# Designing a minibinder against a YybH family protein

The target is a YybH family protein from Rhodobacterales.

Target sequence: MKLMTTLATAFLLSPLASFADGHQAELEAELLAFNDRFNAYAEAHDVDGIVSLYGEESLWIAPKTPPAPAPVLARQTFSFLVANEGSISHTVDHLTISDDGTQAVMIGDAIVLVEKAGLDFTGTYLFVLEKEGDTWEIVADMFNQHVEE

Starting minibinder: SEELVLFLYFLLNLQGVPLSEAEILIAEFEEAEEEVEEEEDDDDDDDDDDEYLYRLLDIFIAALRERFGDSEDVDIERIRAQFEKYIENLRRQ

In silico complex, binder last:
Amino acid sequence: MKLMTTLATAFLLSPLASFADGHQAELEAELLAFNDRFNAYAEAHDVDGIVSLYGEESLWIAPKTPPAPAPVLARQTFSFLVANEGSISHTVDHLTISDDGTQAVMIGDAIVLVEKAGLDFTGTYLFVLEKEGDTWEIVADMFNQHVEE
Amino acid sequence: SEELVLFLYFLLNLQGVPLSEAEILIAEFEEAEEEVEEEEDDDDDDDDDDEYLYRLLDIFIAALRERFGDSEDVDIERIRAQFEKYIENLRRQ
Repeated sequence: MKLMTTLATAFLLSPLASFADGHQAELEAELLAFNDRFNAYAEAHDVDGIVSLYGEESLWIAPKTPPAPAPVLARQTFSFLVANEGSISHTVDHLTISDDGTQAVMIGDAIVLVEKAGLDFTGTYLFVLEKEGDTWEIVADMFNQHVEE
Repeated sequence: SEELVLFLYFLLNLQGVPLSEAEILIAEFEEAEEEVEEEEDDDDDDDDDDEYLYRLLDIFIAALRERFGDSEDVDIERIRAQFEKYIENLRRQ
């Protein structure tokens, strides 16, 4: 009577770098989808939607000024755009994600056109984002306006 | 008006006026806006919305100069130019 007791388990591939690459790609996709939501809310003139992307304690950092409450400033800013049939869109030019996947920095162009108010400019935005549960939120919004020449 | 106030908040924010100072300026502007509207009730109405808006522009810029004077941090002439452009674009609507 032959005794058969050996079960061999073969692991073909289990590098931590492979798991980290997949998780990084997932987080990048989530953050690009976040930007898509920002642009979709802006296109729909949905001020409540845009403001909902900001954390309750988030900071608004306008040029030359100390940080201010972003939910207040975002509502004022995007209400102006909506009231004047203006547009804003964000590109994503740089995206950096923390090693533990809980924080991100997103940088791009903010493209603003409000013909009724004579506004046509590009600036740079910088978002610091944190992941709260399954969702990302803005915790700091710093920006400037590009000057001509 | 509500649209004008939103425009002024946006403009002051872009030009680096802190929120606390913008709130003071806007409150003073809203009071002045009410006074100008009361004066308009004594005059015959016509289509001269530009005269009204240019009067409000002058009141706003005077208040801005009083608070910031010749500050290098706040470009008052740029603020005036953008407000004038706002008025001109309303005329083209």

Every structure and binding outcome here is a computational prediction, and none comes from an experiment.

## The binder's first helix and adjoining loop

Q: Binder F7 rests on target F80 and A117, L14 on target F121, and Q93 grazes target K116. Is my colleague right that the F7S/L14Y/Q93R mutant binds more poorly than the starting design, our first parent sequence?

A: Yes, according to the prediction, which finds no reliable bound arrangement. Serine gives up an aromatic surface and tyrosine brings a hydroxyl to a nonpolar contact, so either could contribute.

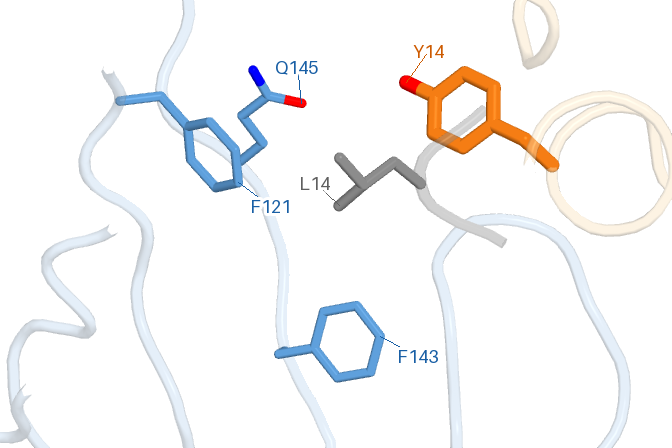
L14Y, laid onto the parent's pose near target F121, F143 and Q145, with the old side chain gray, the new one orange and target residues blue. The close-ups each come from a single predicted structure, whose polar contacts are dashed; a bond that most other predictions lack is treated as absent in the text.

Q: Binder G16, in a loop, brushes target P63, K64 and T65. What's the likely effect of G16R?

A: Likely a loss in binding, with no dependable pose. The loop may need glycine's backbone freedom, or lack room for a side chain so near the target.

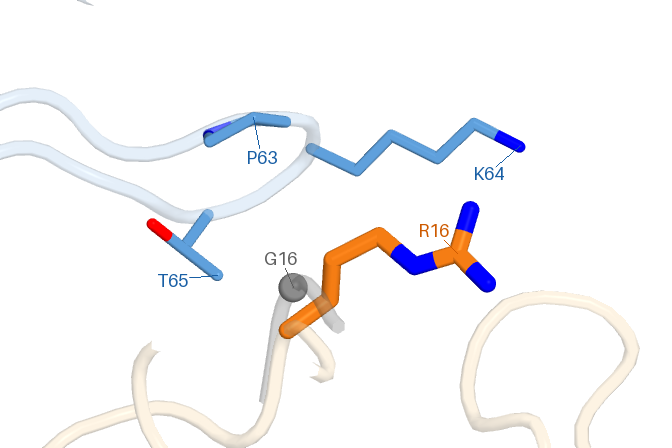
G16R beside target P63, K64 and T65.

Q: Binder L19, in helix 2, leans on target L73, while K85 and Y86, in helix 4, meet target G118 and A117. Can L19G/K85F/Y86D out-bind the parent sequence?

A: No, it is predicted to fall short, and its placement is uncertain. Glycine and aspartate both remove nonpolar surface, a plausible cost, though K85F may matter too.

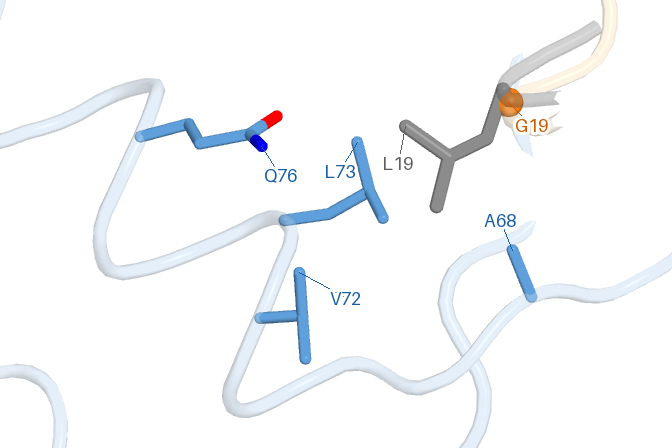
L19G, laid onto the parent's pose near target A68, V72, L73 and Q76.

## Around the target's Q76–F80 helix

Q: Binder L6 sits against target S79 and F80. D73 hydrogen-bonds through its backbone to target K64, and Q82 bonds to the target's G118 backbone while touching L119. Is it true that L6F/D73V/Q82E binds more poorly than the parent sequence?

A: Yes, weaker binding is expected, and no convincing complex emerges. Phenylalanine may crowd the target helix, and glutamate cannot donate a hydrogen bond as glutamine does.

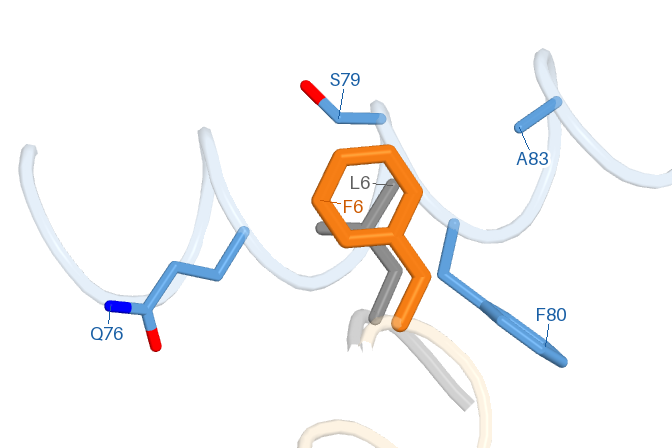
L6F with target Q76, S79, F80 and A83.

Q: What's the likely effect of L6M/V17E/L90R? Besides L6's contact with target S79 and F80, binder V17 skims target T65 and L90 skims target K116.

A: Likely a loss in binding. The mutant has no trustworthy pose. Methionine is a mild replacement for leucine, but two nonpolar residues at the rim also become charged, so the cause stays open.

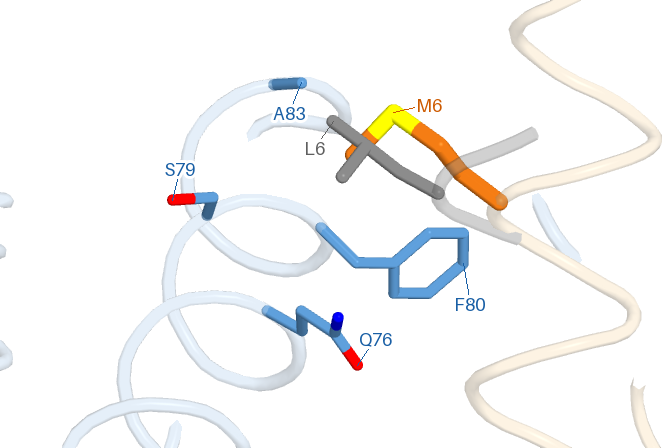
L6M with target Q76, S79, F80 and A83.

Q: Binder Y9 lies on target Q76, and N13 hydrogen-bonds to target W60. A22 makes no lasting contact, and R78 just reaches target Q145. Can Y9V/N13L/A22R/R78S out-bind the parent sequence?

A: No, it falls short in the prediction, without a clear docking position. Leucine's side chain cannot hydrogen-bond to target W60, which is one possible explanation among these replacements.

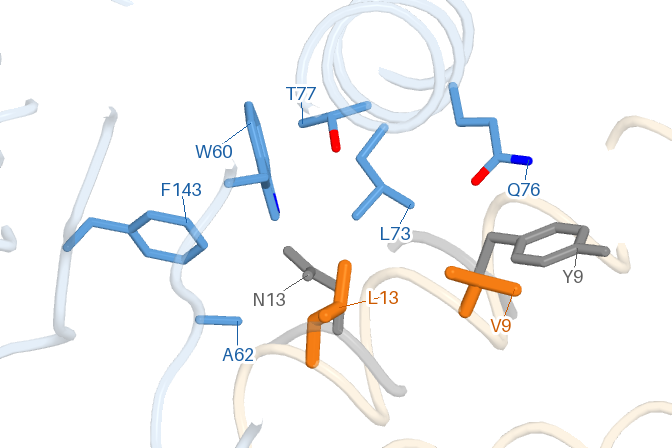
N13L and Y9V near target W60, L73, Q76 and T77.

Q: Binder L6 meets target S79 and F80, Y86 covers target A117, and E72 and L90 graze target K64 and K116 respectively. My colleague expects L6V/E72Y/Y86V/L90I to bind more poorly than the parent sequence. Do you agree?

A: Yes, the prediction sides with your colleague and leaves the pose unresolved. Valine and isoleucine branch close to the backbone and suit helices less well than leucine, and the shorter valines may not reach the target.

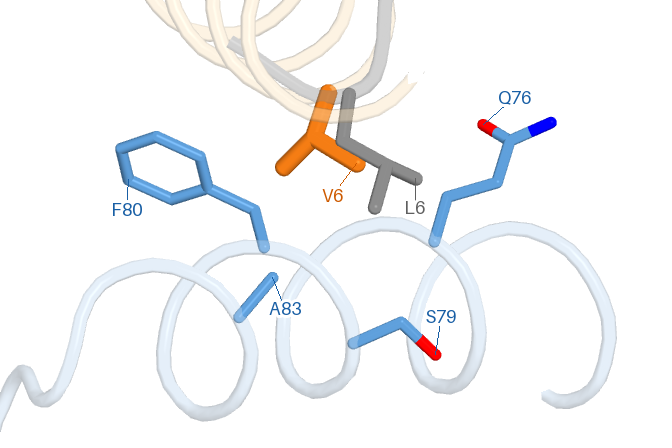
L6V, laid onto the parent's pose near target Q76, S79, F80 and A83.

## Helix 4 and the target's E115–L119 stretch

Q: Binder Q82 hydrogen-bonds to the backbone of target G118 and rests on target L119. What's the likely effect of Q82R?

A: Likely a gain in binding, so this mutant becomes the parent sequence. Arginine keeps those contacts and adds a salt bridge to target E149, which probably explains the benefit of a long, positive side chain. Binder Q15, P18 and R78 also pick up target E149, P66 and E148 respectively, while F10 slips off target F121.

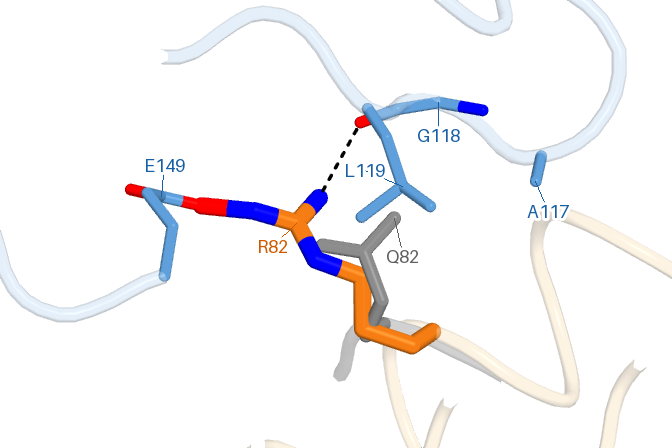
Q82R with target A117, G118, L119 and E149.

Q: Binder F7 contacts target F80 and A117, and F10 nestles among target T77, F80 and L119. G16 brushes the target's P63–T65 loop, and K85 meets target G118. Can F7L/F10Y/G16V/K85E out-bind the parent sequence?

A: No, it is predicted to fall far short, with no credible pose. Tyrosine may bury an unpaired hydroxyl and valine may strain the loop, but the replacements cannot be separated here.

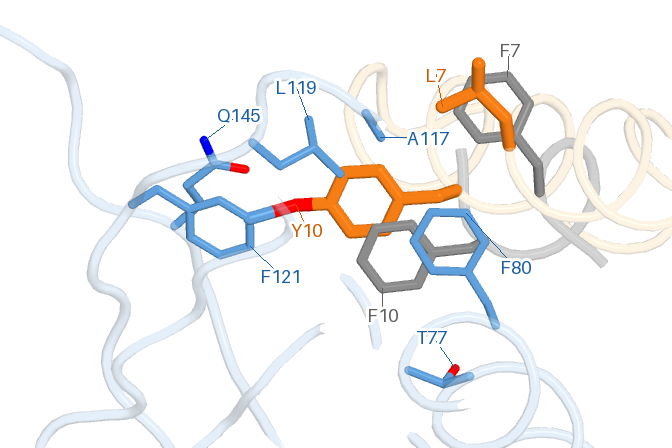
F10Y and F7L near target T77, F80, A117, L119 and F121.

Q: Binder N89 hydrogen-bonds to the backbone of target E115 and K116 and leans on K116. Is it true, as my colleague thinks, that N89L binds more poorly than the parent sequence?

A: No, it is predicted to bind more strongly and is carried forward. Leucine trades the hydrogen bonds for packing against target K116 and A117. Lysine's hydrocarbon stem and alanine's methyl probably suit it, and leucine also favors helices more than asparagine does. Binder F10 regains target F121, while F7 loses target A117 and Y86 loses target N84.

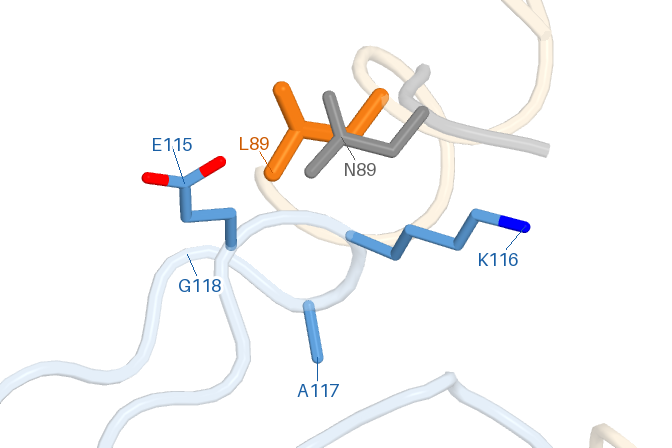
N89L with target E115, K116, A117 and G118.

Q: Binder K85 now only grazes target G118. What's the likely effect of K85A?

A: Likely a large loss in binding, and the complex is no longer placed reliably. So faint a contact does not explain this. Lysine may instead help through its charge or by supporting the binder's fold.

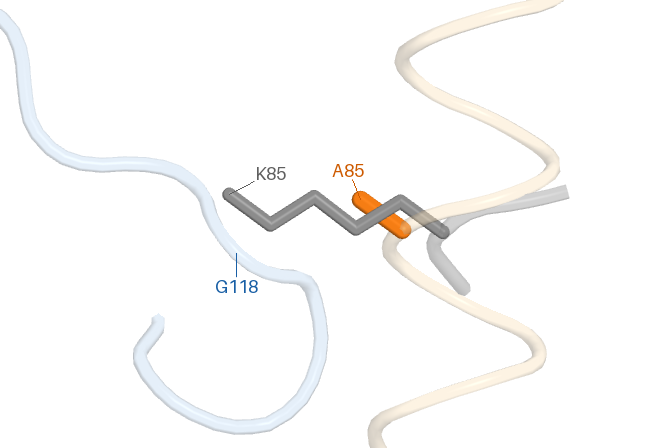
K85A beside target G118.

Q: Can K85E, which reverses the charge at that same light contact with target G118, out-bind the parent sequence?

A: No, its computed binding is far weaker. Glutamate still grazes target G118, but binder N13 loses target L73 and R82 loses target L119. Since both neutral and acidic replacements suffer, the positive charge may be useful, as both proteins are acidic overall.

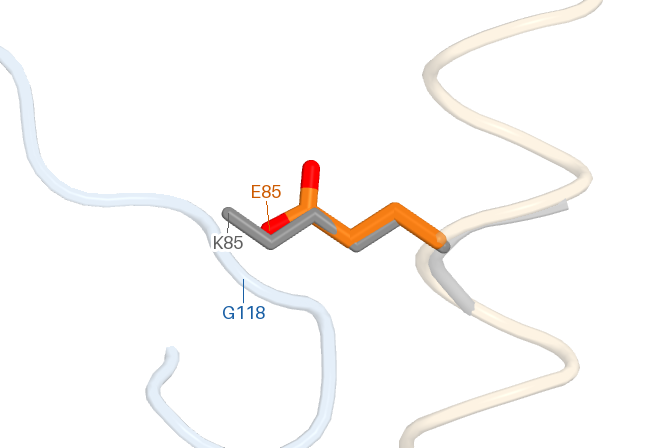
K85E beside target G118.

## Helices 1 and 2 and the binder's outer surface

Q: Binder L14 touches target F121 and Q145, and L19 touches target A68 and L73. Q15 bonds to the target's E149 backbone, while R78 meets target E149 and forms a salt bridge with E148. Is my colleague right that L14R/Q15E/L19F/R78K binds more poorly than the parent sequence?

A: No, stronger binding is predicted, making this the new parent sequence. F19 spreads across target A68, P69, V72 and L73, and R14 stays on target F121. E15 and K78 lose steady contact, and R82 gives up target L119 and its E149 salt bridge. The wider nonpolar contact of F19 may outweigh these losses, though no mutant tests it alone.

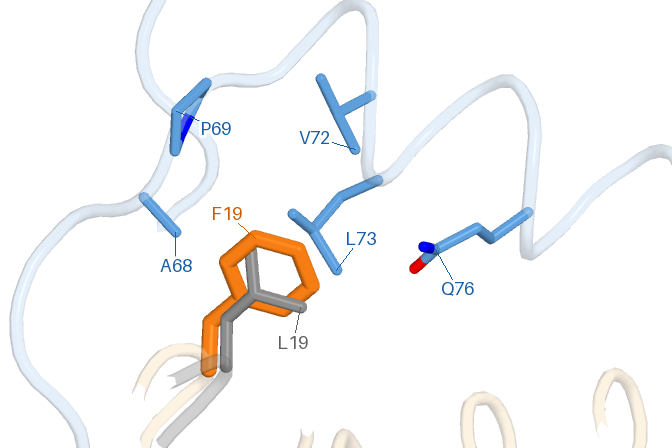
L19F with target A68, P69, V72, L73 and Q76.

Q: Binder S20, in helix 2, has no lasting contact with the target. What's the likely effect of S20E?

A: Likely no real change, and the parent sequence stays. Glutamate does not engage the target either, presumably because it faces solvent.

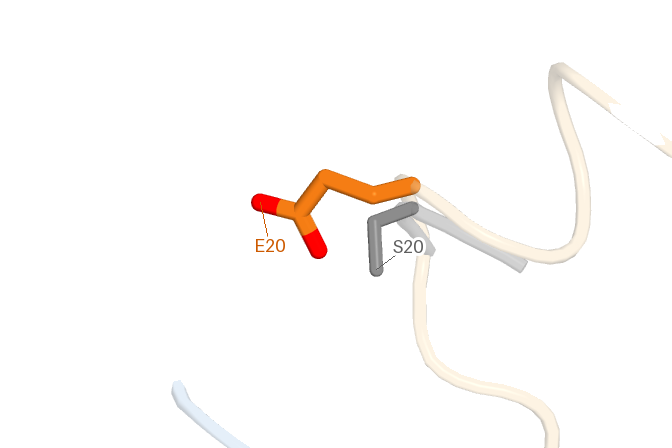
S20E, with no target residue close enough to draw.

Q: Binder E3 skims target A83 and N84, and F10 sits among target T77, F80, L119 and F121. R14 also meets F121, and R82 bonds to the target's G118 backbone. Can E3A/F10M/R14Q/R82L out-bind the parent sequence?

A: No, it falls far short in the prediction, and no firm pose remains. Losing a central aromatic ring and two positive charges could each be costly.

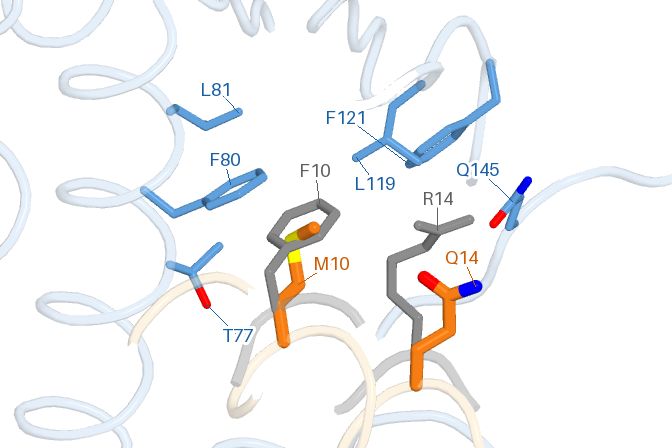
F10M and R14Q near target T77, F80, L119 and F121.

Q: Binder Y9 rests on target Q76, N13 bonds to target W60, R14 meets target F121, and F19 covers target A68, P69, V72 and L73. Is it true that Y9F/N13Q/R14L/F19L binds more poorly than the parent sequence?

A: Yes, far more poorly by prediction. F9 keeps target Q76, Q13 bonds to target W60 and T77, and L14 adds target Q145. However, L19 loses target P69 and V72, and binder D73 stops packing on target K64. Undoing the earlier replacements at 14 and 19 may be responsible, and the added contacts evidently do not compensate.

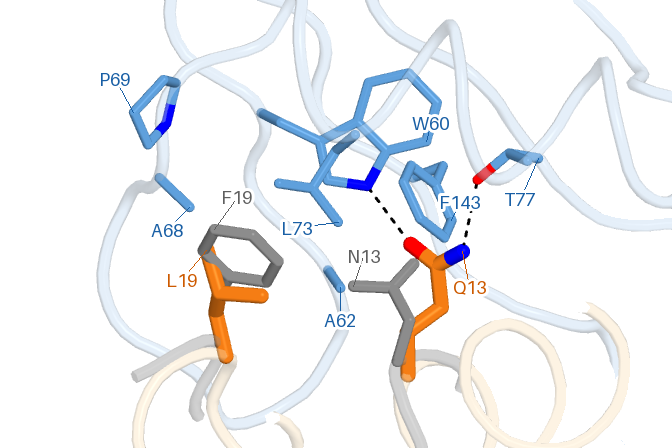
N13Q and F19L near target W60, A68, P69, L73 and T77.

Q: Binder E3, near the start of helix 1, only brushes target A83 and N84. What's the likely effect of E3I?

A: Likely a large loss in binding, with the pose left uncertain. The contacts offer little explanation. Glutamate often stabilizes a helix's first turn, and isoleucine may unsettle it.

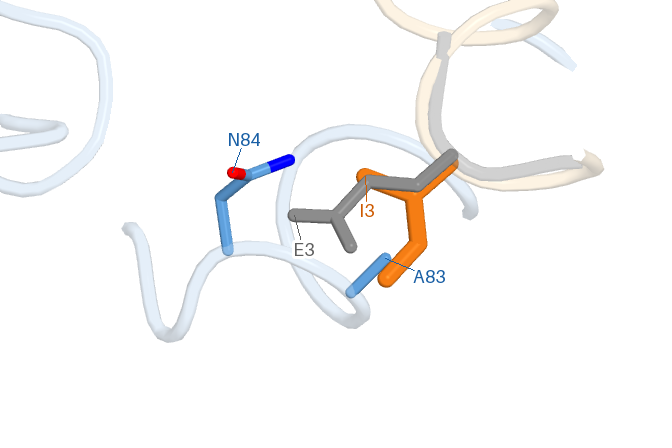
E3I, laid onto the parent's pose near target A83 and N84.

Q: Binder Y9 lies on target Q76, while L57 and A63, in helix 3, make no steady target contact. Can Y9E/L57K/A63R out-bind the parent sequence?

A: Yes, it is predicted to, and the replacements are kept. E9 still lies on target Q76, and K57 and R63 stay clear of the target, so contacts do not explain the gain. The new charges might stabilize the binder itself.

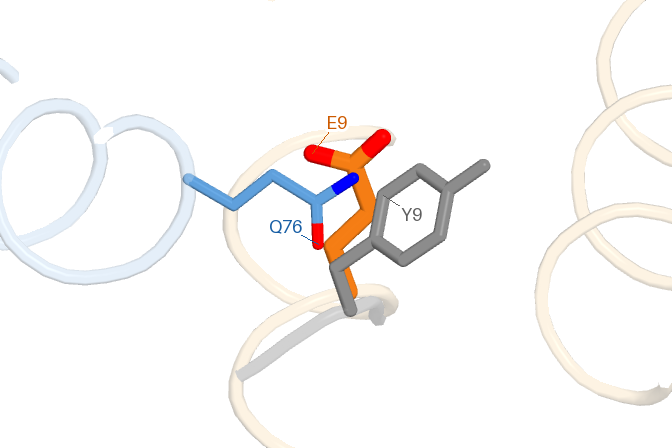
Y9E beside target Q76.

## The whole interface

That last mutant is the best design, with a confidently modelled interface and far better predicted binding than the start. It carries Y9E, L14R, Q15E, L19F, L57K, A63R, R78K, Q82R and N89L.

Final sequence: SEELVLFLEFLLNREGVPFSEAEILIAEFEEAEEEVEEEEDDDDDDDDDDEYLYRLKDIFIARLRERFGDSEDVDIEKIRARFEKYIELLRRQ

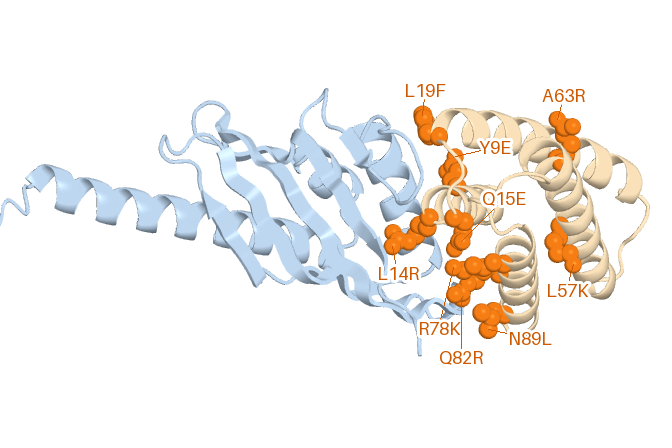
The final complex, with the target pale blue, the binder pale orange and side chains that differ from the start as orange spheres.

The predictions favor a nonpolar center on helix 1, with binder L6, F7 and F10 around target F80, and F10 also reaching target T77, L119 and F121. Beside them, binder N13 hydrogen-bonds to target W60, R14 lies on target F121 and F143, and F19 covers target A68, P69, V72 and L73. The backbone of binder D73 holds target K64. Most of these positions change only in groups, so their individual preferences remain tentative.

The clearest gains come on helix 4: arginine at 82, which ends up paired with target E148, and leucine at 89, against target K116 and A117. Nearby, binder Y86 bonds to target N84 and packs on A117.

The predictions argue against arginine at binder position 16, isoleucine at 3, and alanine or glutamate at 85. They favor keeping G16, E3 and K85, however lightly these touch the target.